Biochemist: How does a nanobody grip helices that mix acidic, small polar and hydrophobic side chains? That is the problem on the tellurite resistance protein TerB from Flavobacteriaceae.

The target sequence is MKSNENHWSKTELQIYILLLCANADSIETEEEMELIKSKTNMQTLKKLYNEYTGDSEDERLEKISKNLQFHDFTHMELMEFREEINEVFHADKKFTMMERNLDRILDNIIY

The starting nanobody is QVQLQESGGGLVQAGGSLRLSCAASGRTSNLNSMGWFRQAPGKEREFVTAINWDGDTTNYADSVKGRFTISRDNAKNTAYLQMNSLKPEDTAVYYCAGNGFLINTREKFYRYWGQGTQVTVSS

In silico complex, binder last:
């Protein structure tokens, strides 16, 4: 039996990815956290933040990949998702250290 | 693709109420949030409210808090905007908008748009 007990909703998956991006350089900012707080409720955010901080880097990437596959995202949906992340985090200044791994995960789901 | 269709607009006296509906059709699995924007004559389109599709998280513009309530019926793929205590400044074309990502107050992040429904509040 596959471990289906750890499947996030689409909302939870998207919040978890934002947490990963906000902490890509091990420095989360108040602006980034306020933006994330505006997109979900405190109960969901607290749950995912606790899970995120308890996960290793490898566990985080594996969970994201599994949940992207589970939710059957189309190519178009994944491109829209990437665009929204890039708008939030400015790829040149903040996102660079995580960009390759996240891009590989998203590209693997697309193709 | 997702198609959005508003209904429920009209003329109402100040202090009155209206309920707008936004029915989504097509590939509705593309939606993770829906919201309402409005545009008064001569003004830029502005955020009114939005709701996450599967989490009930909502956001309201300050100008409508306490008067407007967004809700959804996932079985019908429909979002609702209950507008109470309407004021003449609420007069606008109201647009339903949809996004495959989380709620956002900026219209640039909404990919799917309805045609708009007129709400006119007389003094």
């Amino acid at each position: 039996m596959k471990s289906n007990e750890n499947h996030w909703s689409k909302t939870e998956l998207q919040i978890y990815i934002l947490l990963l991006c906000a902490n890509a350089d091990s420095i989360e900012t108040e602006e980034e956290m306020e933006l994330i707080k505006s997109k979900t409720n405190m109960q969901t955010l607290k749950k995912l933040y606790n899970e995120y901080t308890g996960d290793s880097e490898d566990e985080r990437l594996e969970k994201i990949s599994k949940n992207l596959q589970f939710h059957d995202f189309t190519h178009m949906e994944l491109m829209e998702f990437r665009e929204e992340i890039n708008e939030v985090f400015h790829a040149d200044k903040k996102f660079t250290m995580m960009e390759r791994n996240l891009d590989r995960i998203l590209d693997n789901i697309i193709y | 693709q997702v198609q959005l269709q508003e209904s429920g607009g009209g003329l109402v006296q100040a202090g009155g109420s209206l309920r707008l509906s936004c029915a989504a059709s097509g590939r509705t699995s593309n939606l993770n949030s829906m919201g309402w924007f409005r545009q008064a004559p001569g003004k830029e389109r502005e955020f009114v409210t939005a709701i996450n599709w599967d989490g009930d998280t909502t956001n309201y513009a300050d100008s409508v808090k306490g008067r407007f309530t967004i809700s959804r019926d996932n079985a019908k793929n429909t979002a609702y905007l209950q507008m109470n205590s309407l004021k003449p400044e609420d007069t606008a074309v109201y647009y339903c908008a949809g996004n495959g990502f989380l709620i956002n107050t900026r219209e640039k992040f909404y990919r799917y748009w309805g045609q708009g429904t007129q709400v006119t509040v007389s003094s």

Structural biologist: The structures and outcomes are all predictions, with no measurements behind them. Numbering is sequential along each chain, and each round mutates the template, the best binder so far.

Biochemist: The first round combines N32K, K108Y and F109R. Asn32 in CDR1 hydrogen-bonds to the target's Thr11 and Gln14. In CDR3, Lys108 pairs with target Glu87, and Phe109 lies against target Glu84 and Glu87. Is the binder likely to get stickier?

Structural biologist: No, likely far less sticky. No reliable pose emerges, and no single mutation can be blamed.

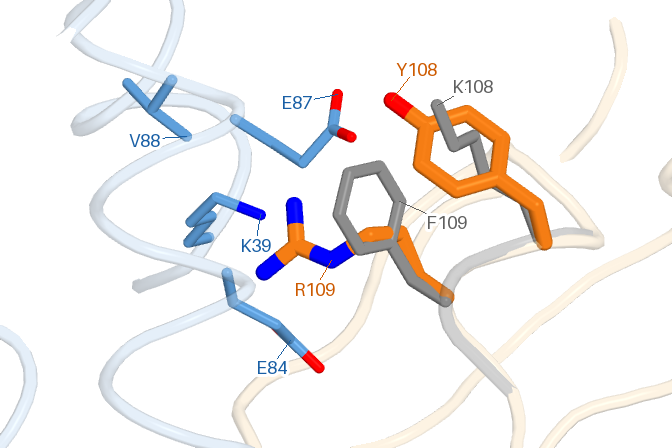
F109R and K108Y overlaid on the earlier pose near target Lys39, Glu84, Glu87 and Val88, with old side chains gray, new ones orange and target residues blue. Each close-up shows one of several predicted models, with close polar atoms joined by dashes; the description keeps to bonds found in a majority of the models.

Biochemist: What does K108R alone, at that salt bridge to target Glu87, do to affinity?

Structural biologist: It reduces predicted affinity and leaves the pose uncertain. The charge is retained, so arginine's shape may be responsible.

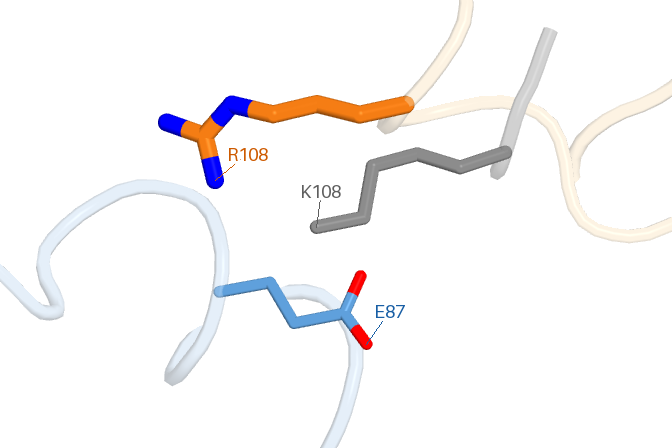
K108R beside target Glu87.

Biochemist: Leu102 in CDR3 nestles among the target's Thr11, Gln14, Ile15 and Lys39. Would you expect L102Q to help engagement?

Structural biologist: No, it should hinder it. The complex is not confidently placed, perhaps because a polar amide suits this partly greasy niche poorly.

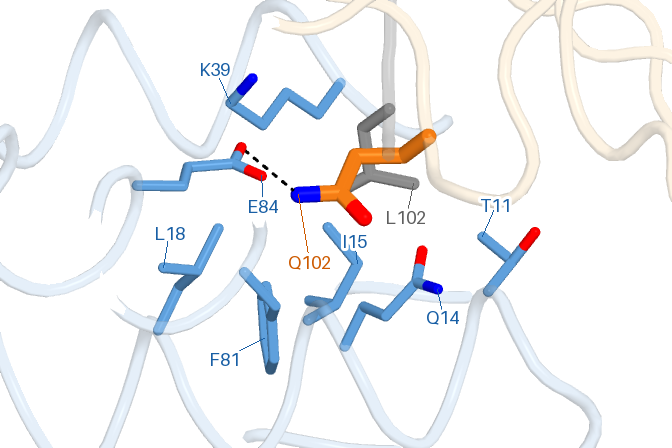
L102Q among target Thr11, Gln14, Ile15, Leu18, Lys39, Phe81 and Glu84.

Biochemist: Thr57 in CDR2 rests on target Thr40 and hydrogen-bonds to target Asn41. Predict the consequence of T57I.

Structural biologist: Probably weaker engagement, without a dependable pose. Isoleucine lacks the hydroxyl, which may matter in this template.

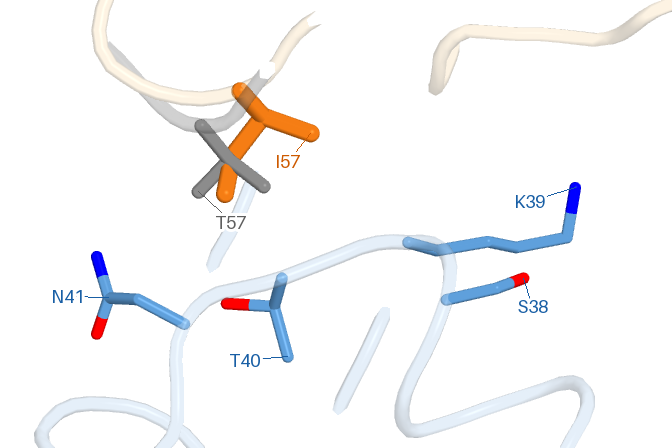
T57I near target Ser38, Lys39, Thr40 and Asn41.

Biochemist: Arg27 in CDR1 leans on target Thr74. Is binding impaired by R27N?

Structural biologist: Yes, predicted binding is impaired, and the docking is uncertain. A short, neutral residue may serve less well near the target's acidic Asp72 and Glu77.

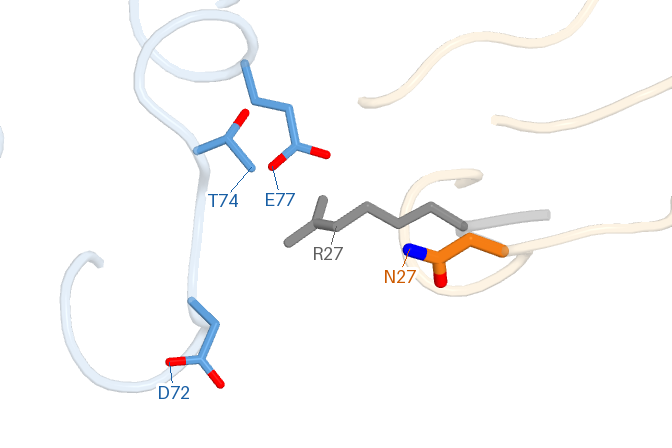
R27N near target Asp72, Thr74 and Glu77.

Biochemist: Tyr112 in CDR3 has no lasting contact with the target. Could Y112R boost binding?

Structural biologist: Yes, a boost is predicted. Arg112 forms a salt bridge with target Glu80, plausibly putting an idle position to use. This becomes the template.

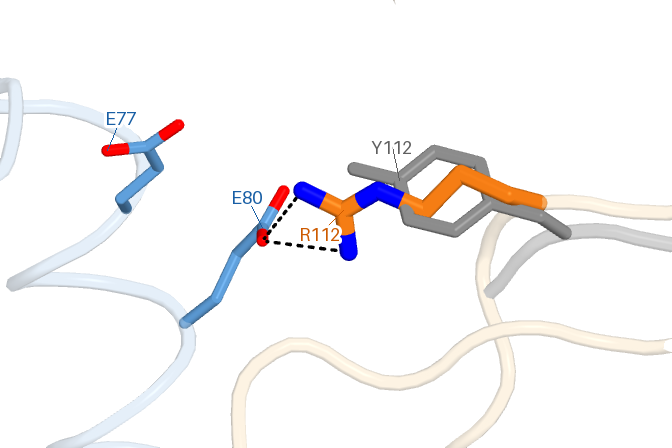
Y112R near target Glu77 and Glu80.

Biochemist: Asn99 in CDR3 hydrogen-bonds to target Glu84. Is N99T likely to make the binder stickier?

Structural biologist: No, likely less sticky. Thr99 finds no stable partner, and hydrogen bonds from binder Asn32 to target Gln14 and binder Asn104 to target Glu84 vanish. The loop may shift in this background.

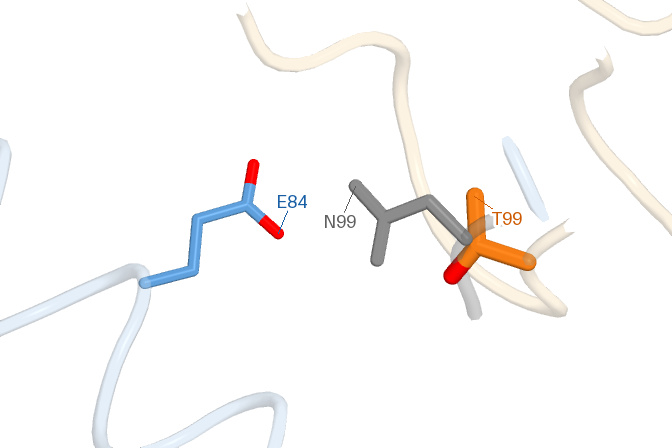
N99T beside target Glu84.

Biochemist: Next come R27K, T57L and I103S together. Arg27 now binds the target's Asp72 backbone and Glu77, Thr57 rests on target Thr40, and Ile103 in CDR3 holds target Lys39 through packing and a backbone hydrogen bond. What happens to affinity?

Structural biologist: Predicted affinity stays about level, so the template stands. Lys27 only grazes target Thr74, Leu57 covers target Lys39 and Thr40, and Ser103 keeps the backbone bond. Binder Asp54 and Asp56 gain hydrogen bonds, so gains and losses may cancel.

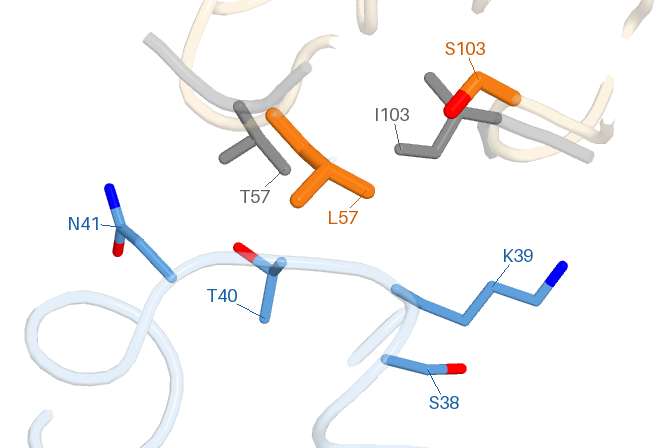
T57L and I103S near target Ser38, Lys39, Thr40 and Asn41.

Biochemist: Gly100 in CDR3 bonds through its backbone to target Gln14. Would you expect G100Q to help?

Structural biologist: No, it should hinder engagement. Gln100 keeps that bond and adds others to target Glu77 and Glu80, but binder Arg27 loses its salt bridge, Ile103 its packing and Asn104 its hydrogen bond. Those losses seem to outweigh the local gain.

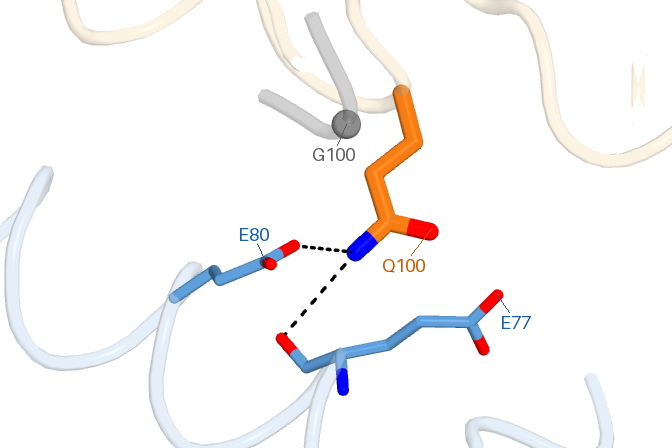
G100Q near target Glu77 and Glu80.

Biochemist: Leu31 in CDR1 just brushes target Lys10. What do you predict for L31E?

Structural biologist: Probably much weaker engagement, with no trustworthy pose. So faint a contact cannot explain that. Leucine may support the loop, or the acidic target may repel the added charge.

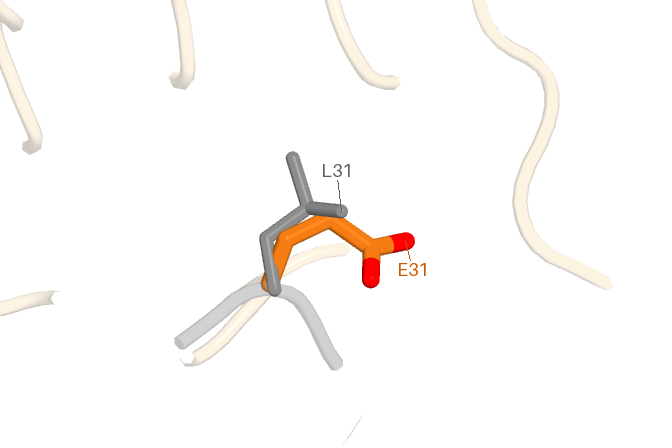
L31E, with no target residue close enough to be drawn.

Biochemist: Gly55 in CDR2 makes no persistent target contact. Does G55Q impair binding?

Structural biologist: Not at all; predicted binding is enhanced. Gln55 hydrogen-bonds to target Thr40 and Thr44, and binder Asp54 gains bonds to target Thr11. The amide apparently reaches polar groups that glycine cannot. The template takes this mutation.

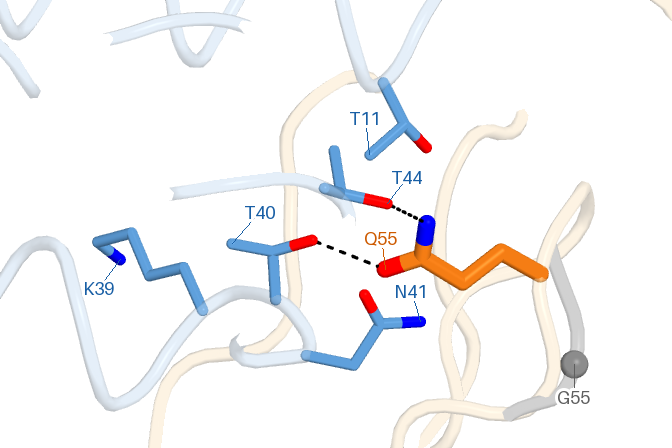
G55Q near target Thr11, Lys39, Thr40, Asn41 and Thr44.

Biochemist: Gly100 now only skims target Gln14. Could G100Y boost binding?

Structural biologist: No, binding likely stays level. Tyr100 lies against target Glu77, so a large side chain can apparently fit, but it is not adopted.

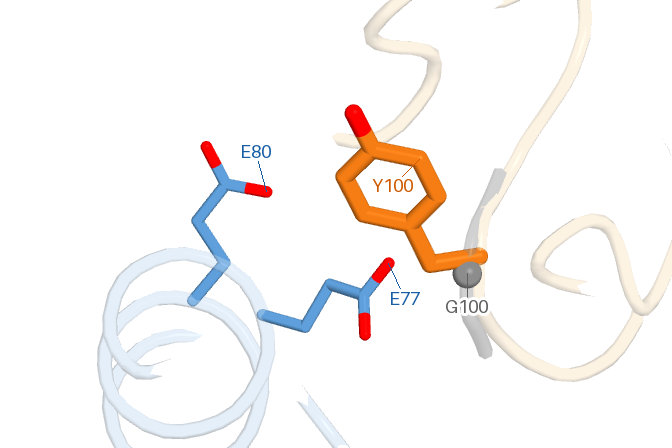
G100Y near target Glu77 and Glu80.

Biochemist: Asn99 is now only loosely in touch with target Glu84. Is N99S likely to make things stickier?

Structural biologist: No, likely unchanged. Ser99 is similarly marginal, suggesting little is at stake there, though binder Asp54 gains a bond to target Ser9. We keep the template.

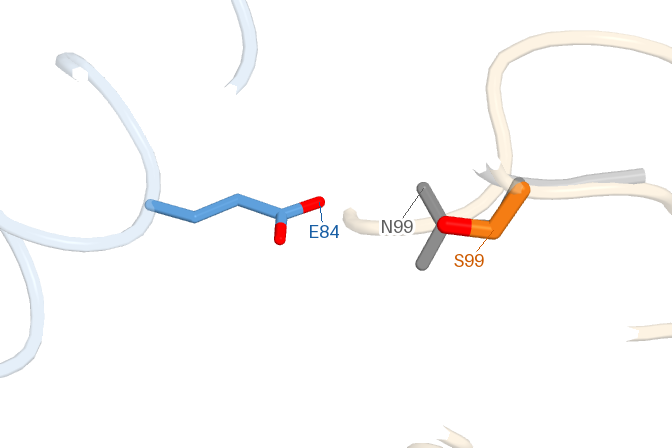
N99S beside target Glu84.

Biochemist: Asp54 in CDR2 hydrogen-bonds to the side chain and backbone of target Thr11. What does D54E do to affinity?

Structural biologist: It raises predicted affinity. Glu54 bonds to the target's Ser9 and Thr11 and the backbone of Lys10 and Thr11, while packing against Lys10. The extra methylene probably lets the carboxylate cap the start of that helix. Binder Asn32 and Asn52 also gain bonds to target Thr11, though Asn52 releases target Lys39. This is the new template.

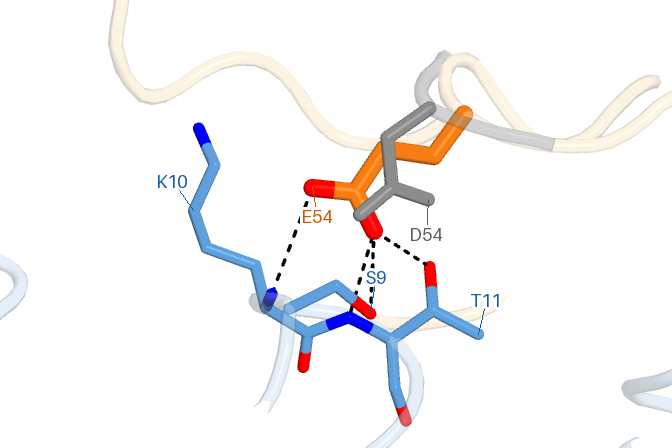
D54E beside target Ser9, Lys10 and Thr11.

Biochemist: Would you expect E54S, within that network around target Ser9, Lys10 and Thr11, to help?

Structural biologist: No, it should hinder engagement. Ser54 holds only target Thr11, presumably lacking the reach and charge for more. Binder Asn52 returns to target Lys39 and Gln55 gains contacts, without making up the loss.

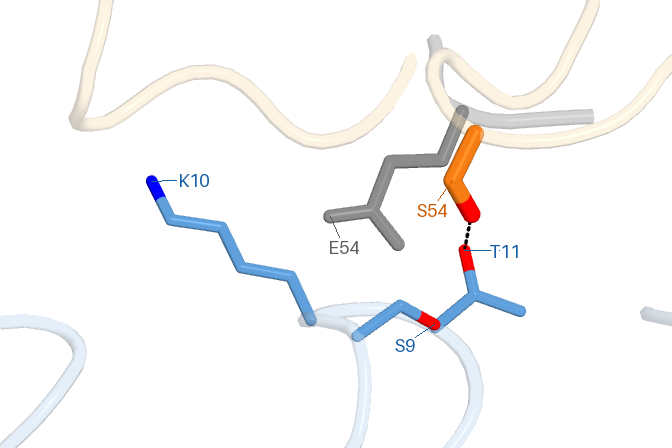
E54S beside target Ser9, Lys10 and Thr11.

Biochemist: Now take N99T, F101L and F109Y, all in CDR3. Asn99 bonds to target Glu84, Phe101 sits against target Gln14, Phe81 and Glu84, and Phe109 against target Glu84 and Glu87. Your prediction?

Structural biologist: Probably stronger engagement, and all are carried forward. Thr99 grazes target Glu77, Leu101 settles against target Phe73, Glu77 and Phe81, and Tyr109 against target Glu80 and Glu84. Binder Ser29 and Asn30 gain bonds to target Asp72, while Arg111 loses its salt bridge to target Glu83. The loops may seat better, but no mutation can take the credit, and N99T alone was unfavorable in an earlier template.

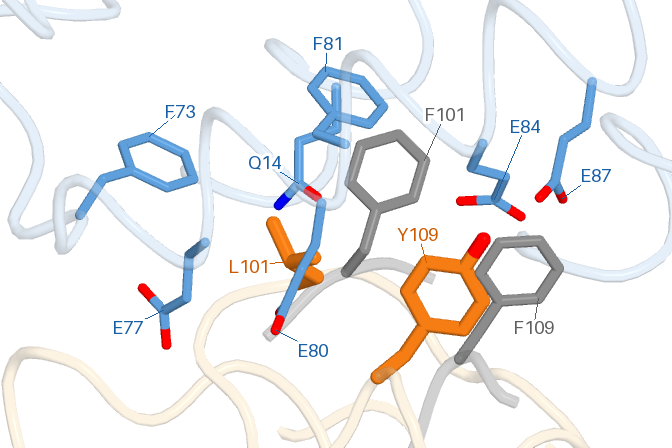
F101L and F109Y near target Gln14, Phe73, Glu77, Glu80, Phe81, Glu84 and Glu87.

Biochemist: Lys108 now pairs with target Glu83. Is binding impaired by K108H?

Structural biologist: No, it is predicted to be preserved, and the template stays. His108 scarcely reaches target Glu80, while binder Glu54 gains packing on target Thr11. The salt bridge seems dispensable here, so the earlier arginine result is hard to explain from contacts.

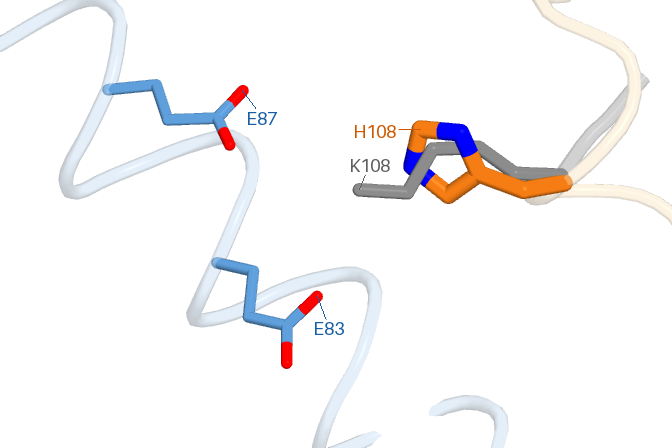
K108H near target Glu83 and Glu87.

Biochemist: Which design comes out best?

Structural biologist: The one carrying D54E, G55Q, N99T, F101L, F109Y and Y112R. It has a confidently modelled interface and is predicted to bind far better than the start.

Its sequence is QVQLQESGGGLVQAGGSLRLSCAASGRTSNLNSMGWFRQAPGKEREFVTAINWEQDTTNYADSVKGRFTISRDNAKNTAYLQMNSLKPEDTAVYYCAGTGLLINTREKYYRRWGQGTQVTVSS

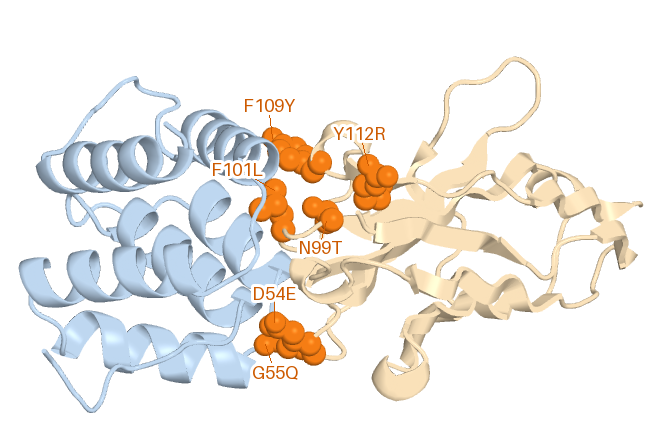
The final complex, with the target pale blue, the binder pale orange and side chains that differ from the start as orange spheres.

Biochemist: So what does this target want from a binder?

Structural biologist: The predictions favor a hydrophobic center with polar anchors around it. Binder Leu102 fits by target Ile15, and Leu101 by target Phe73 and Phe81. Binder position 54 prefers a long carboxylate at the target's Ser9 to Thr11, supported by binder Asn32 and Asn52, and position 55 an amide reaching target Thr40 and Thr44.

Basic residues suit the acidic face. Binder Arg27, Arg106, Lys108 and Arg111 pair with target Asp72, Glu87, Glu83 and Glu80, respectively, with binder Tyr109 packed alongside. Arginine is also favored at binder position 112, although its salt bridge does not persist in the final model.

The predictions argue most strongly against glutamate at binder position 31 and the combination of N32K, K108Y and F109R. They also disfavor glutamine at 100 or 102, serine at 54, asparagine at 27, isoleucine at 57 and arginine at 108, each in the template where it appears. A new contact seems worth little if it loosens those already in place.